# Mutating a minibinder against bacterial acyl carrier protein

The target is a bacterial acyl carrier protein.

Target sequence: MTNLTRDDVLQTVRRLIVEVVGDDLDMTGPIELATSFGRDLELESIEFVALAEKLQQHYGDAVDFTAWLADKDLDEIIALTVGDLVEYIAACRS

Starting binder: MSIREKAEEIVEEAKDKLRDYARNNKDGSEDAIKAFRKFFYEVFREVESIVKDIIKKYGDDDEEEDLHFLLKYLISLLSFYMDLLKILEAAQ

Modelled complex:
């Protein structure tokens, strides 16, 4: 998978996070691959669900976020990063 | 009835509500889909609140494992909703 594909996915993920969180995001700093959904963005469960729905709508049948999340234990979900999400999406598209 | 069984029952009742709503609103229009999405988020918020209260009131010393199962049930509810949403969107 090329860097351009991952960059495109990262750009999309950033945009959708902004759509979910809105102006509160200014308090977090830039969204990068190492950014954690729980610890850095401090997403509430409903915000994470909204993000998952937006991503599912955008990528369609190429991805299955609920199946991906269902295989994870609690520690893995709490520690999820933007990079983990980008890699999952990139792997599904290849 | 264990906490996990109580949480499962609440999540299954939520799935029934979603199924009934989807069955009654099959036209697949953009407005019907928006209304279904709004209904789901109301249901999700309510389910999470109820299950958290149950864990807080009846939880044992292993609260982390109870939260783990809560998370699994909420993911299951989300998966069920997304399956229904896909069916409704395909009906257009």
């Amino acid at each position: 998978m090329t860097n351009l594909t991952r960059d495109d996915v990262l750009q999309t993920v950033r945009r959708l996070i902004v759509e979910v969180v809105g102006d509160d995001l200014d308090m977090t700093g830039p969204i990068e691959l190492a950014t954690s959904f729980g610890r850095d963005l401090e997403l509430e469960s409903i915000e994470f669900v909204a993000l998952a729905e937006k991503l599912q709508q955008h990528y369609g049948d190429a991805v299955d976020f609920t199946a991906w999340l269902a295989d994870k234990d609690l520690d893995e979900i709490i520690a999820l990063t933007v990079g983990d999400l980008v890699e999952y999406i990139a792997a599904c598209r290849s | 009835m264990s906490i996990r069984e109580k949480a499962e029952e609440i999540v299954e009742e939520a799935k029934d509500k979603l199924r009934d709503y989807a069955r009654n609103n099959k036209d697949g229009s953009e407005d019907a889909i928006k209304a279904f999405r709004k209904f789901f988020y109301e249901v999700f918020r309510e389910v999470e609140s109820i299950v958290k209260d149950i864990i807080k009131k009846y939880g044992d010393d292993d609260e982390e494992e109870d939260l783990h199962f809560l998370l699994k049930y909420l993911i299951s509810l989300l998966s069920f909703y997304m399956d229904l949403l896909k069916i409704l969107e395909a009906a257009q």

All structures and binding effects described here were computed rather than measured.

## 1. Y41P

Y41P was predicted to leave the reference (the best design so far, here the starting binder) as the better binder. Y41, in binder helix 2, had packed against target I46, V49, A50 and E53 and hydrogen-bonded to E53. The mutant had no reliable docked pose, probably because proline removes the ring and hydroxyl and also strains a helix.

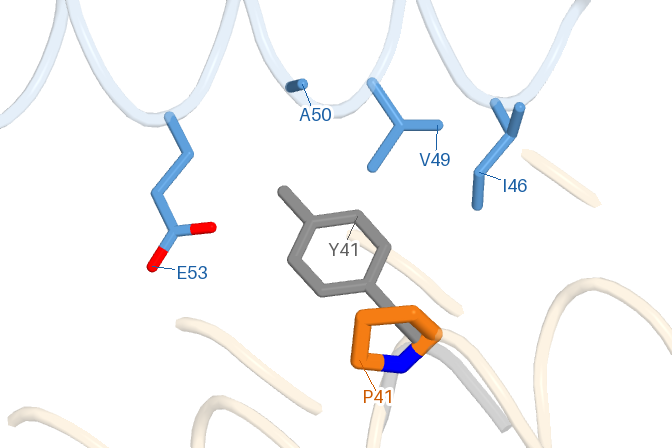
Y41P beside target I46, V49, A50 and E53, with the old side chain gray, the new one orange and target residues blue. Only one of the repeated predictions is pictured each time, with dashes for its possible hydrogen bonds; the discussion ignores those that don't recur across predictions.

## 2. R37Y+K86M

Calculations indicated that R37Y+K86M strongly disfavored complex formation. R37 in binder helix 2 had formed a salt bridge with target E53, while K86 in helix 3 only grazed target D61. The mutant could not be placed with confidence. Both mutations removed a positive charge near an acidic residue, and this pair alone could not separate their effects.

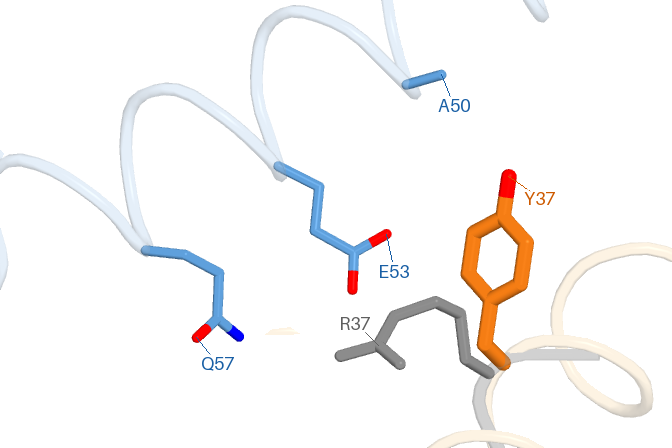
R37Y, overlaid on the earlier pose, near target A50, E53 and Q57.

## 3. M82Y

With M82Y in place, the binder was predicted to underperform the reference. M82 in helix 3 had nestled against target A52, E53, Q56 and T66, and no convincing complex emerged without it. A flexible methionine may fit that spot better than a broad, rigid ring.

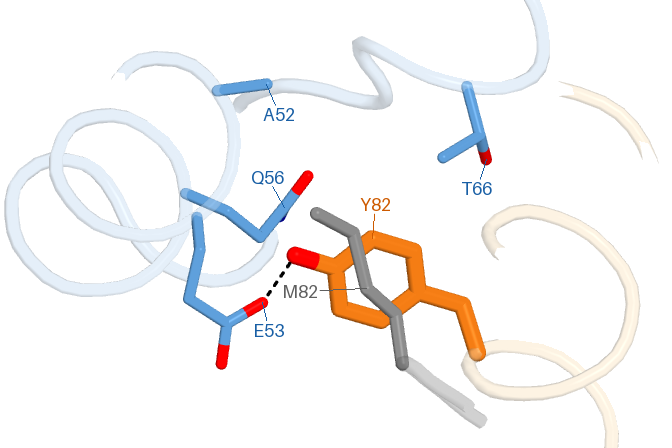
M82Y with target A52, E53, Q56 and T66.

## 4. R37Y

The R37Y mutant showed greatly reduced predicted binding, and its pose was uncertain. This mutation was therefore enough for a large loss without K86M. Tyrosine can pack and hydrogen-bond, but it lacks the charge that presumably made arginine a good partner for target E53.

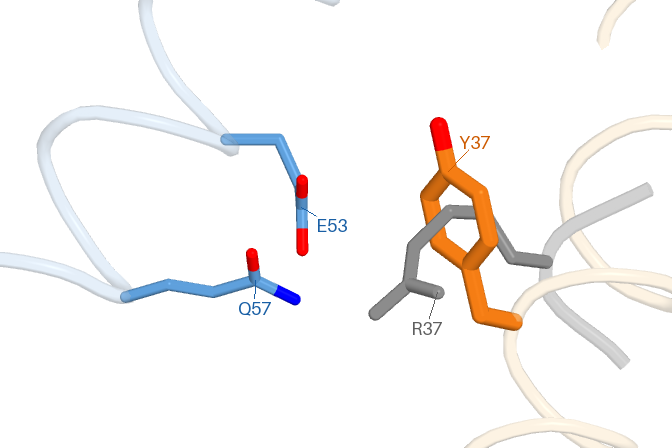
R37Y with target E53 and Q57.

## 5. R37Y+L78S

With R37Y+L78S, expected affinity fell sharply. Besides losing the salt bridge to target E53, the binder lost a helix 3 leucine that had rested on target V49 and T66. No dependable pose remained. Small, polar serine seems a poor replacement, but R37Y was so costly alone that the effect of L78S could not be read.

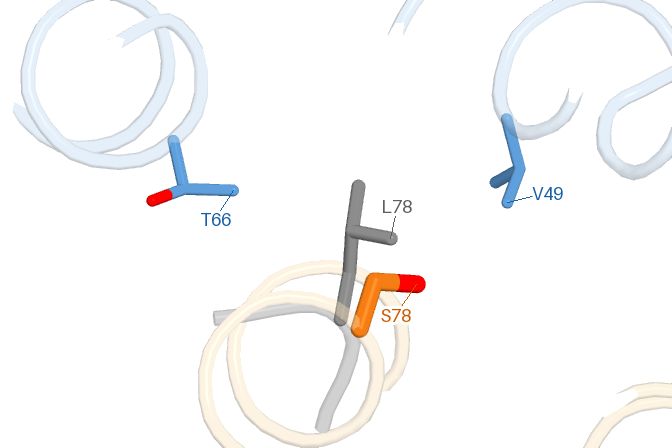
L78S, overlaid on the earlier pose, with target V49 and T66.

## 6. K72S+F80A

K72S+F80A was predicted to roughly match the reference, and was not kept. Binder K72 in helix 3 had hydrogen-bonded to the backbone of target A70 and K72, whereas serine made no lasting contact. Neither residue at position 80 engaged the target. The lysine's hydrogen bonds looked dispensable, unless F80A offset their loss.

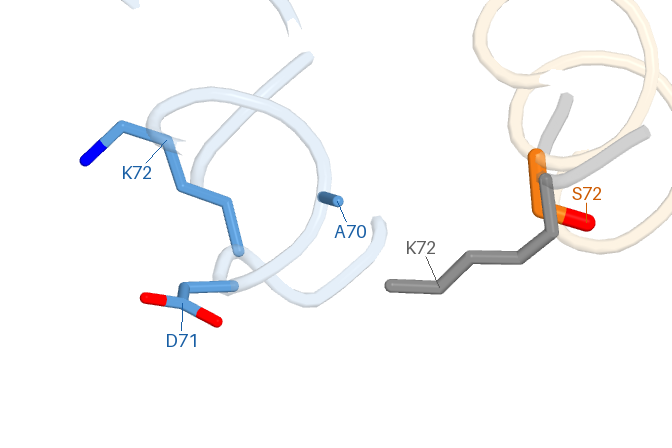
Binder K72S near target A70, D71 and K72.

## 7. R37H

By calculation, R37H disfavored complex formation, though less severely than R37Y. No trustworthy pose was found. Histidine is shorter than arginine and mostly uncharged at neutral pH, so it probably could not sustain the salt bridge to target E53 either.

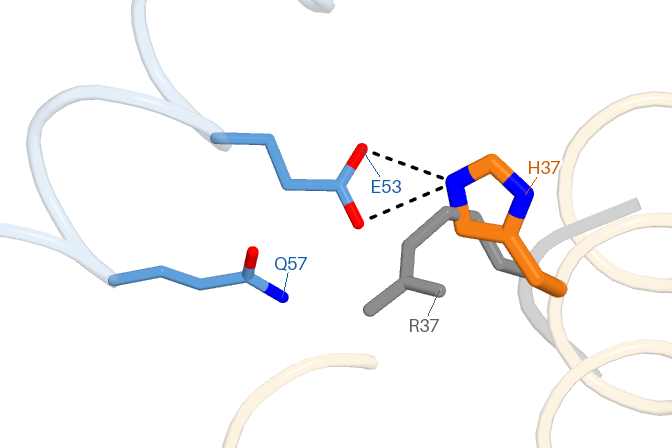
R37H with target E53 and Q57.

## 8. H68L

Carrying H68L, the binder performed about as well as the reference in the model, so the reference stayed. Histidine and leucine at this helix 3 position both leaned on target L74. The extra hydrophobicity apparently added little.

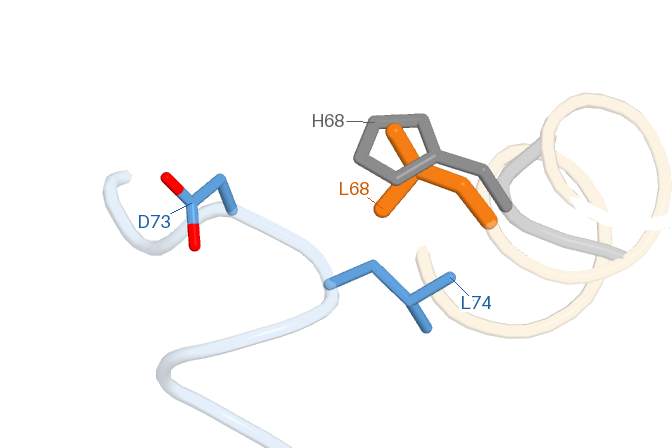
H68L near target D73 and L74.

## 9. Y81A+E89Y

The Y81A+E89Y mutant showed reduced predicted binding and no well-defined pose. In binder helix 3, Y81 had packed against and hydrogen-bonded to target E53, while E89 only brushed target Q57. Losing Y81 seemed the likelier cause, since alanine can replace neither ring nor hydroxyl, but neither mutation was tested alone.

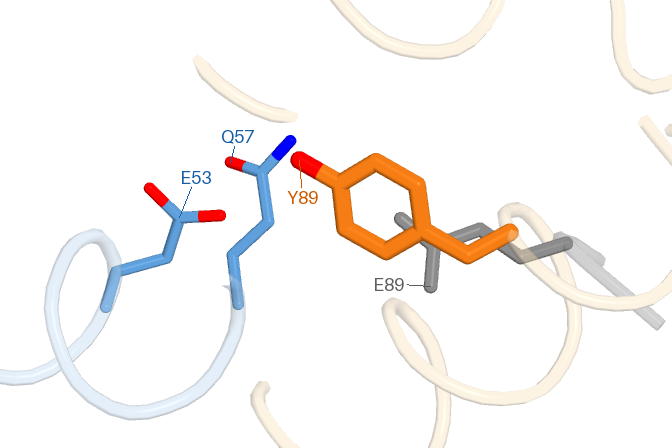
E89Y with target E53 and Q57.

## 10. D27E+V43T

With D27E+V43T, expected affinity increased, and this mutant became the reference. Binder position 27 lies in a loop and position 43 in helix 2. Neither made steady contact with the target before or after, so the contacts did not explain the gain.

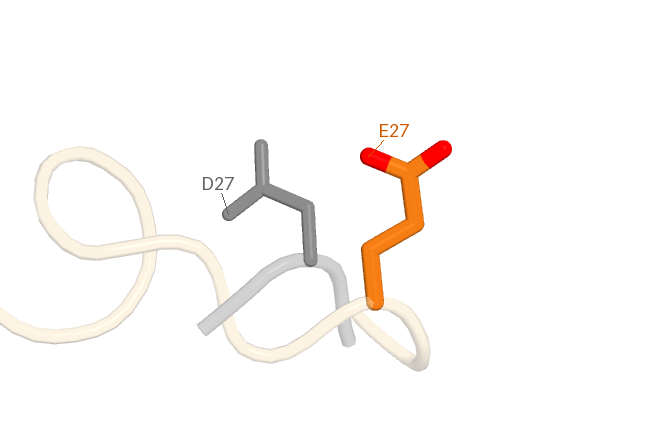
D27E, with no target residue close enough to draw.

## 11. F44Y+E64R

F44Y+E64R was predicted to outperform the reference, and both mutations were carried forward. In helix 2, Y44 kept phenylalanine's packing on target S45, I46 and V49 and added a hydrogen bond to S45.

In helix 3, E64 had no steady contact in the reference, though in the starting design it had sat near the like-charged target D75. R64 formed a salt bridge with D75 and packed on target L74, as binder L67 now did too. The added hydroxyl and the charge reversal were both plausible contributors, but their shares were unknown.

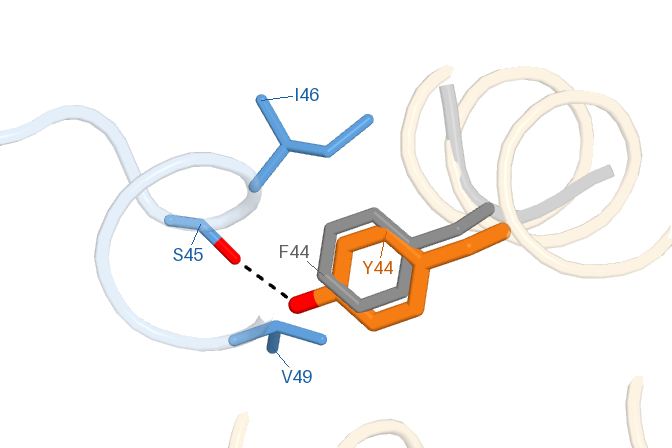
F44Y with target S45, I46 and V49.

## 12. I54A

Calculations indicated that I54A favored complex formation, making it the new reference. This helix 2 position had no steady target contact with either side chain. Elsewhere, binder L71 took over from L67 in packing on target L74. The smaller residue may have let the helices settle differently, but any such effect was indirect.

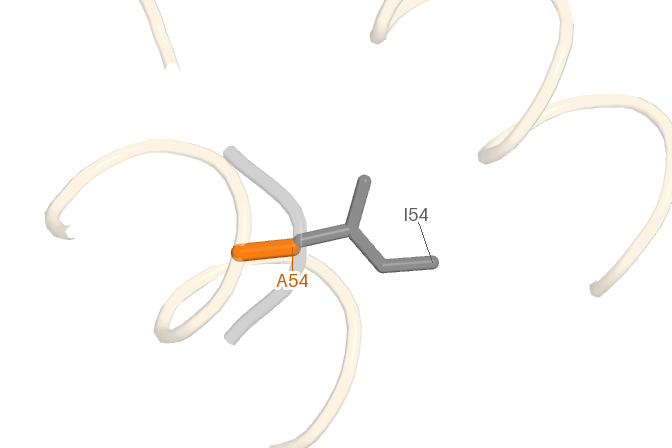
I54A, with no target residue near enough to show.

## 13. R37E+S79N

With R37E+S79N in place, the binder was predicted to fall far short of the reference, and its docking was unresolved. Glutamate at 37 replaced the salt bridge partner of target E53 with a likely repelling charge, consistent with the other losses there. S79 in helix 3 had lain against target T66. Asparagine might crowd that contact, but it was not tested separately.

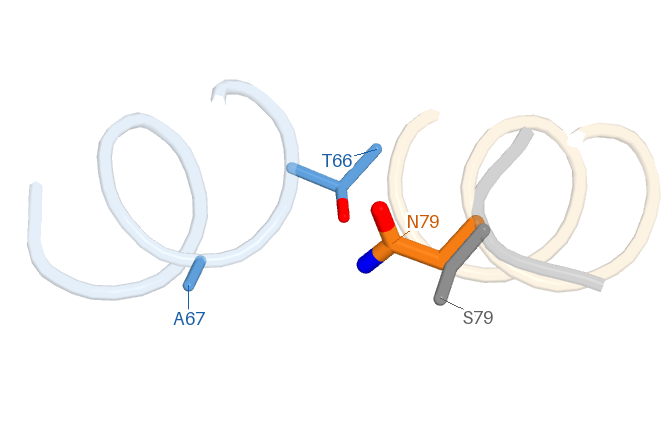
S79N, overlaid on the earlier pose, near target T66 and A67.

## 14. F40S+R64K

The F40S+R64K mutant showed much weaker predicted binding, with no credible pose. F40 in binder helix 2 had covered target V49, and R64 had engaged target L74 and D75. Serine gives up the nonpolar ring, while lysine keeps the charge but has less reach. F40S was the more drastic change chemically, though either could have contributed.

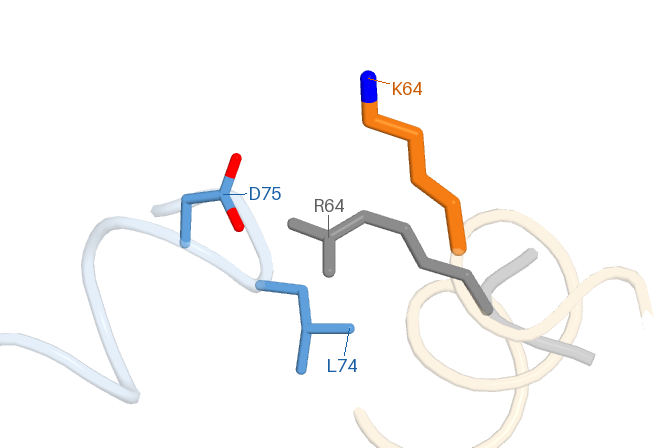
R64K, overlaid on the earlier pose, with target L74 and D75.

## 15. L71V

With L71V, expected affinity rose, and the mutation was kept. L71 in binder helix 3 had packed on target L74 and I77, which valine only skimmed. Lighter contact does not itself explain a gain, although a shorter side chain might let the surrounding interface seat better.

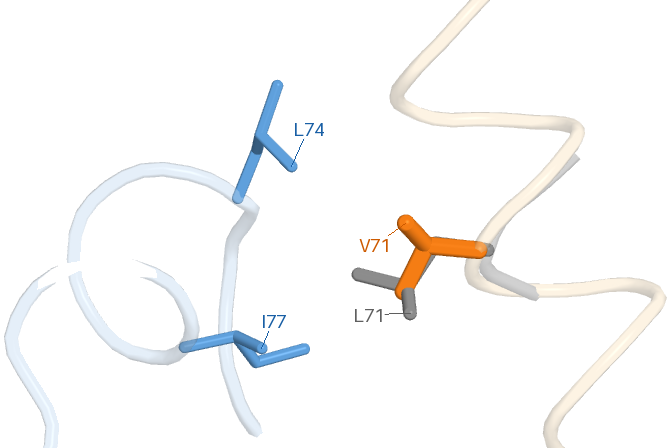
L71V with target L74 and I77.

## 16. L67H+L74G

L67H+L74G was predicted to leave the reference as much the better binder. In helix 3, position 67 went from grazing target L74 to packing on target S45, and binder position 74 went from grazing S45 to grazing target V49.

The pose shifted. Binder Y41, R64 and H68 gained packing on target E53, I78 and I77, respectively, while Y41 lost V49, Y44 lost its packing on S45 and L78 lost T66. Glycine may have loosened the helix, or histidine may have favored a poorer arrangement.

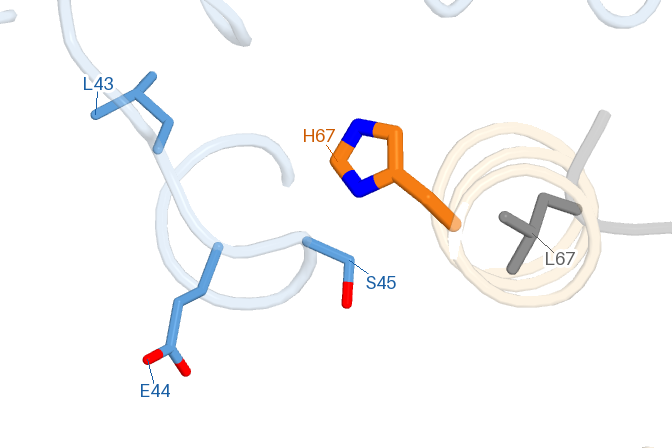
L67H near target L43, E44 and S45, with the old binder laid onto the new pose.

## The final design and what the target wants

The best design was mutant 15, carrying D27E+V43T+F44Y+I54A+E64R+L71V. It had a confidently modelled interface and was predicted to bind far better than the starting binder.

Final binder: MSIREKAEEIVEEAKDKLRDYARNNKEGSEDAIKAFRKFFYETYREVESIVKDAIKKYGDDDEREDLHFLVKYLISLLSFYMDLLKILEAAQ

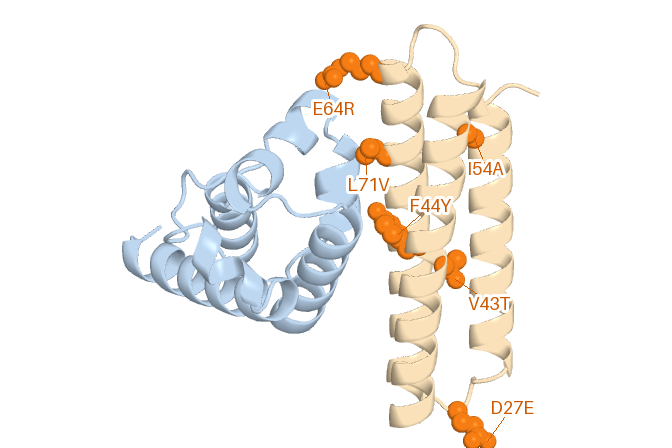
The final complex, with the target pale blue, the binder pale orange and side chains that differ from the start as orange spheres.

The predictions favored positive charges facing the target's acids. Binder R37 at target E53 had the clearest support, with Y41 and Y81 hydrogen-bonding to the same glutamate. R64 paired with target D75, and in the final model K86 paired with target D61 while E89 hydrogen-bonded to target Q57.

They also favored aromatics at binder positions 40, 41 and 44 over the target's I46/V49 patch, with the Y44 hydroxyl reaching S45. Nonpolar I75 and L78 covered the surface around target T66, and flexible M82 lay against target E53 and Q56. Position 71 did better with valine than leucine, and position 68 tolerated histidine or leucine. Some gains came from outside the interface, without a clear explanation.

The predictions argued against neutral or acidic residues at 37, proline at 41 and tyrosine at 82. Shrinking F40, L78 or Y81, or putting glycine at binder position 74, also looked risky, though each was tried only alongside another mutation.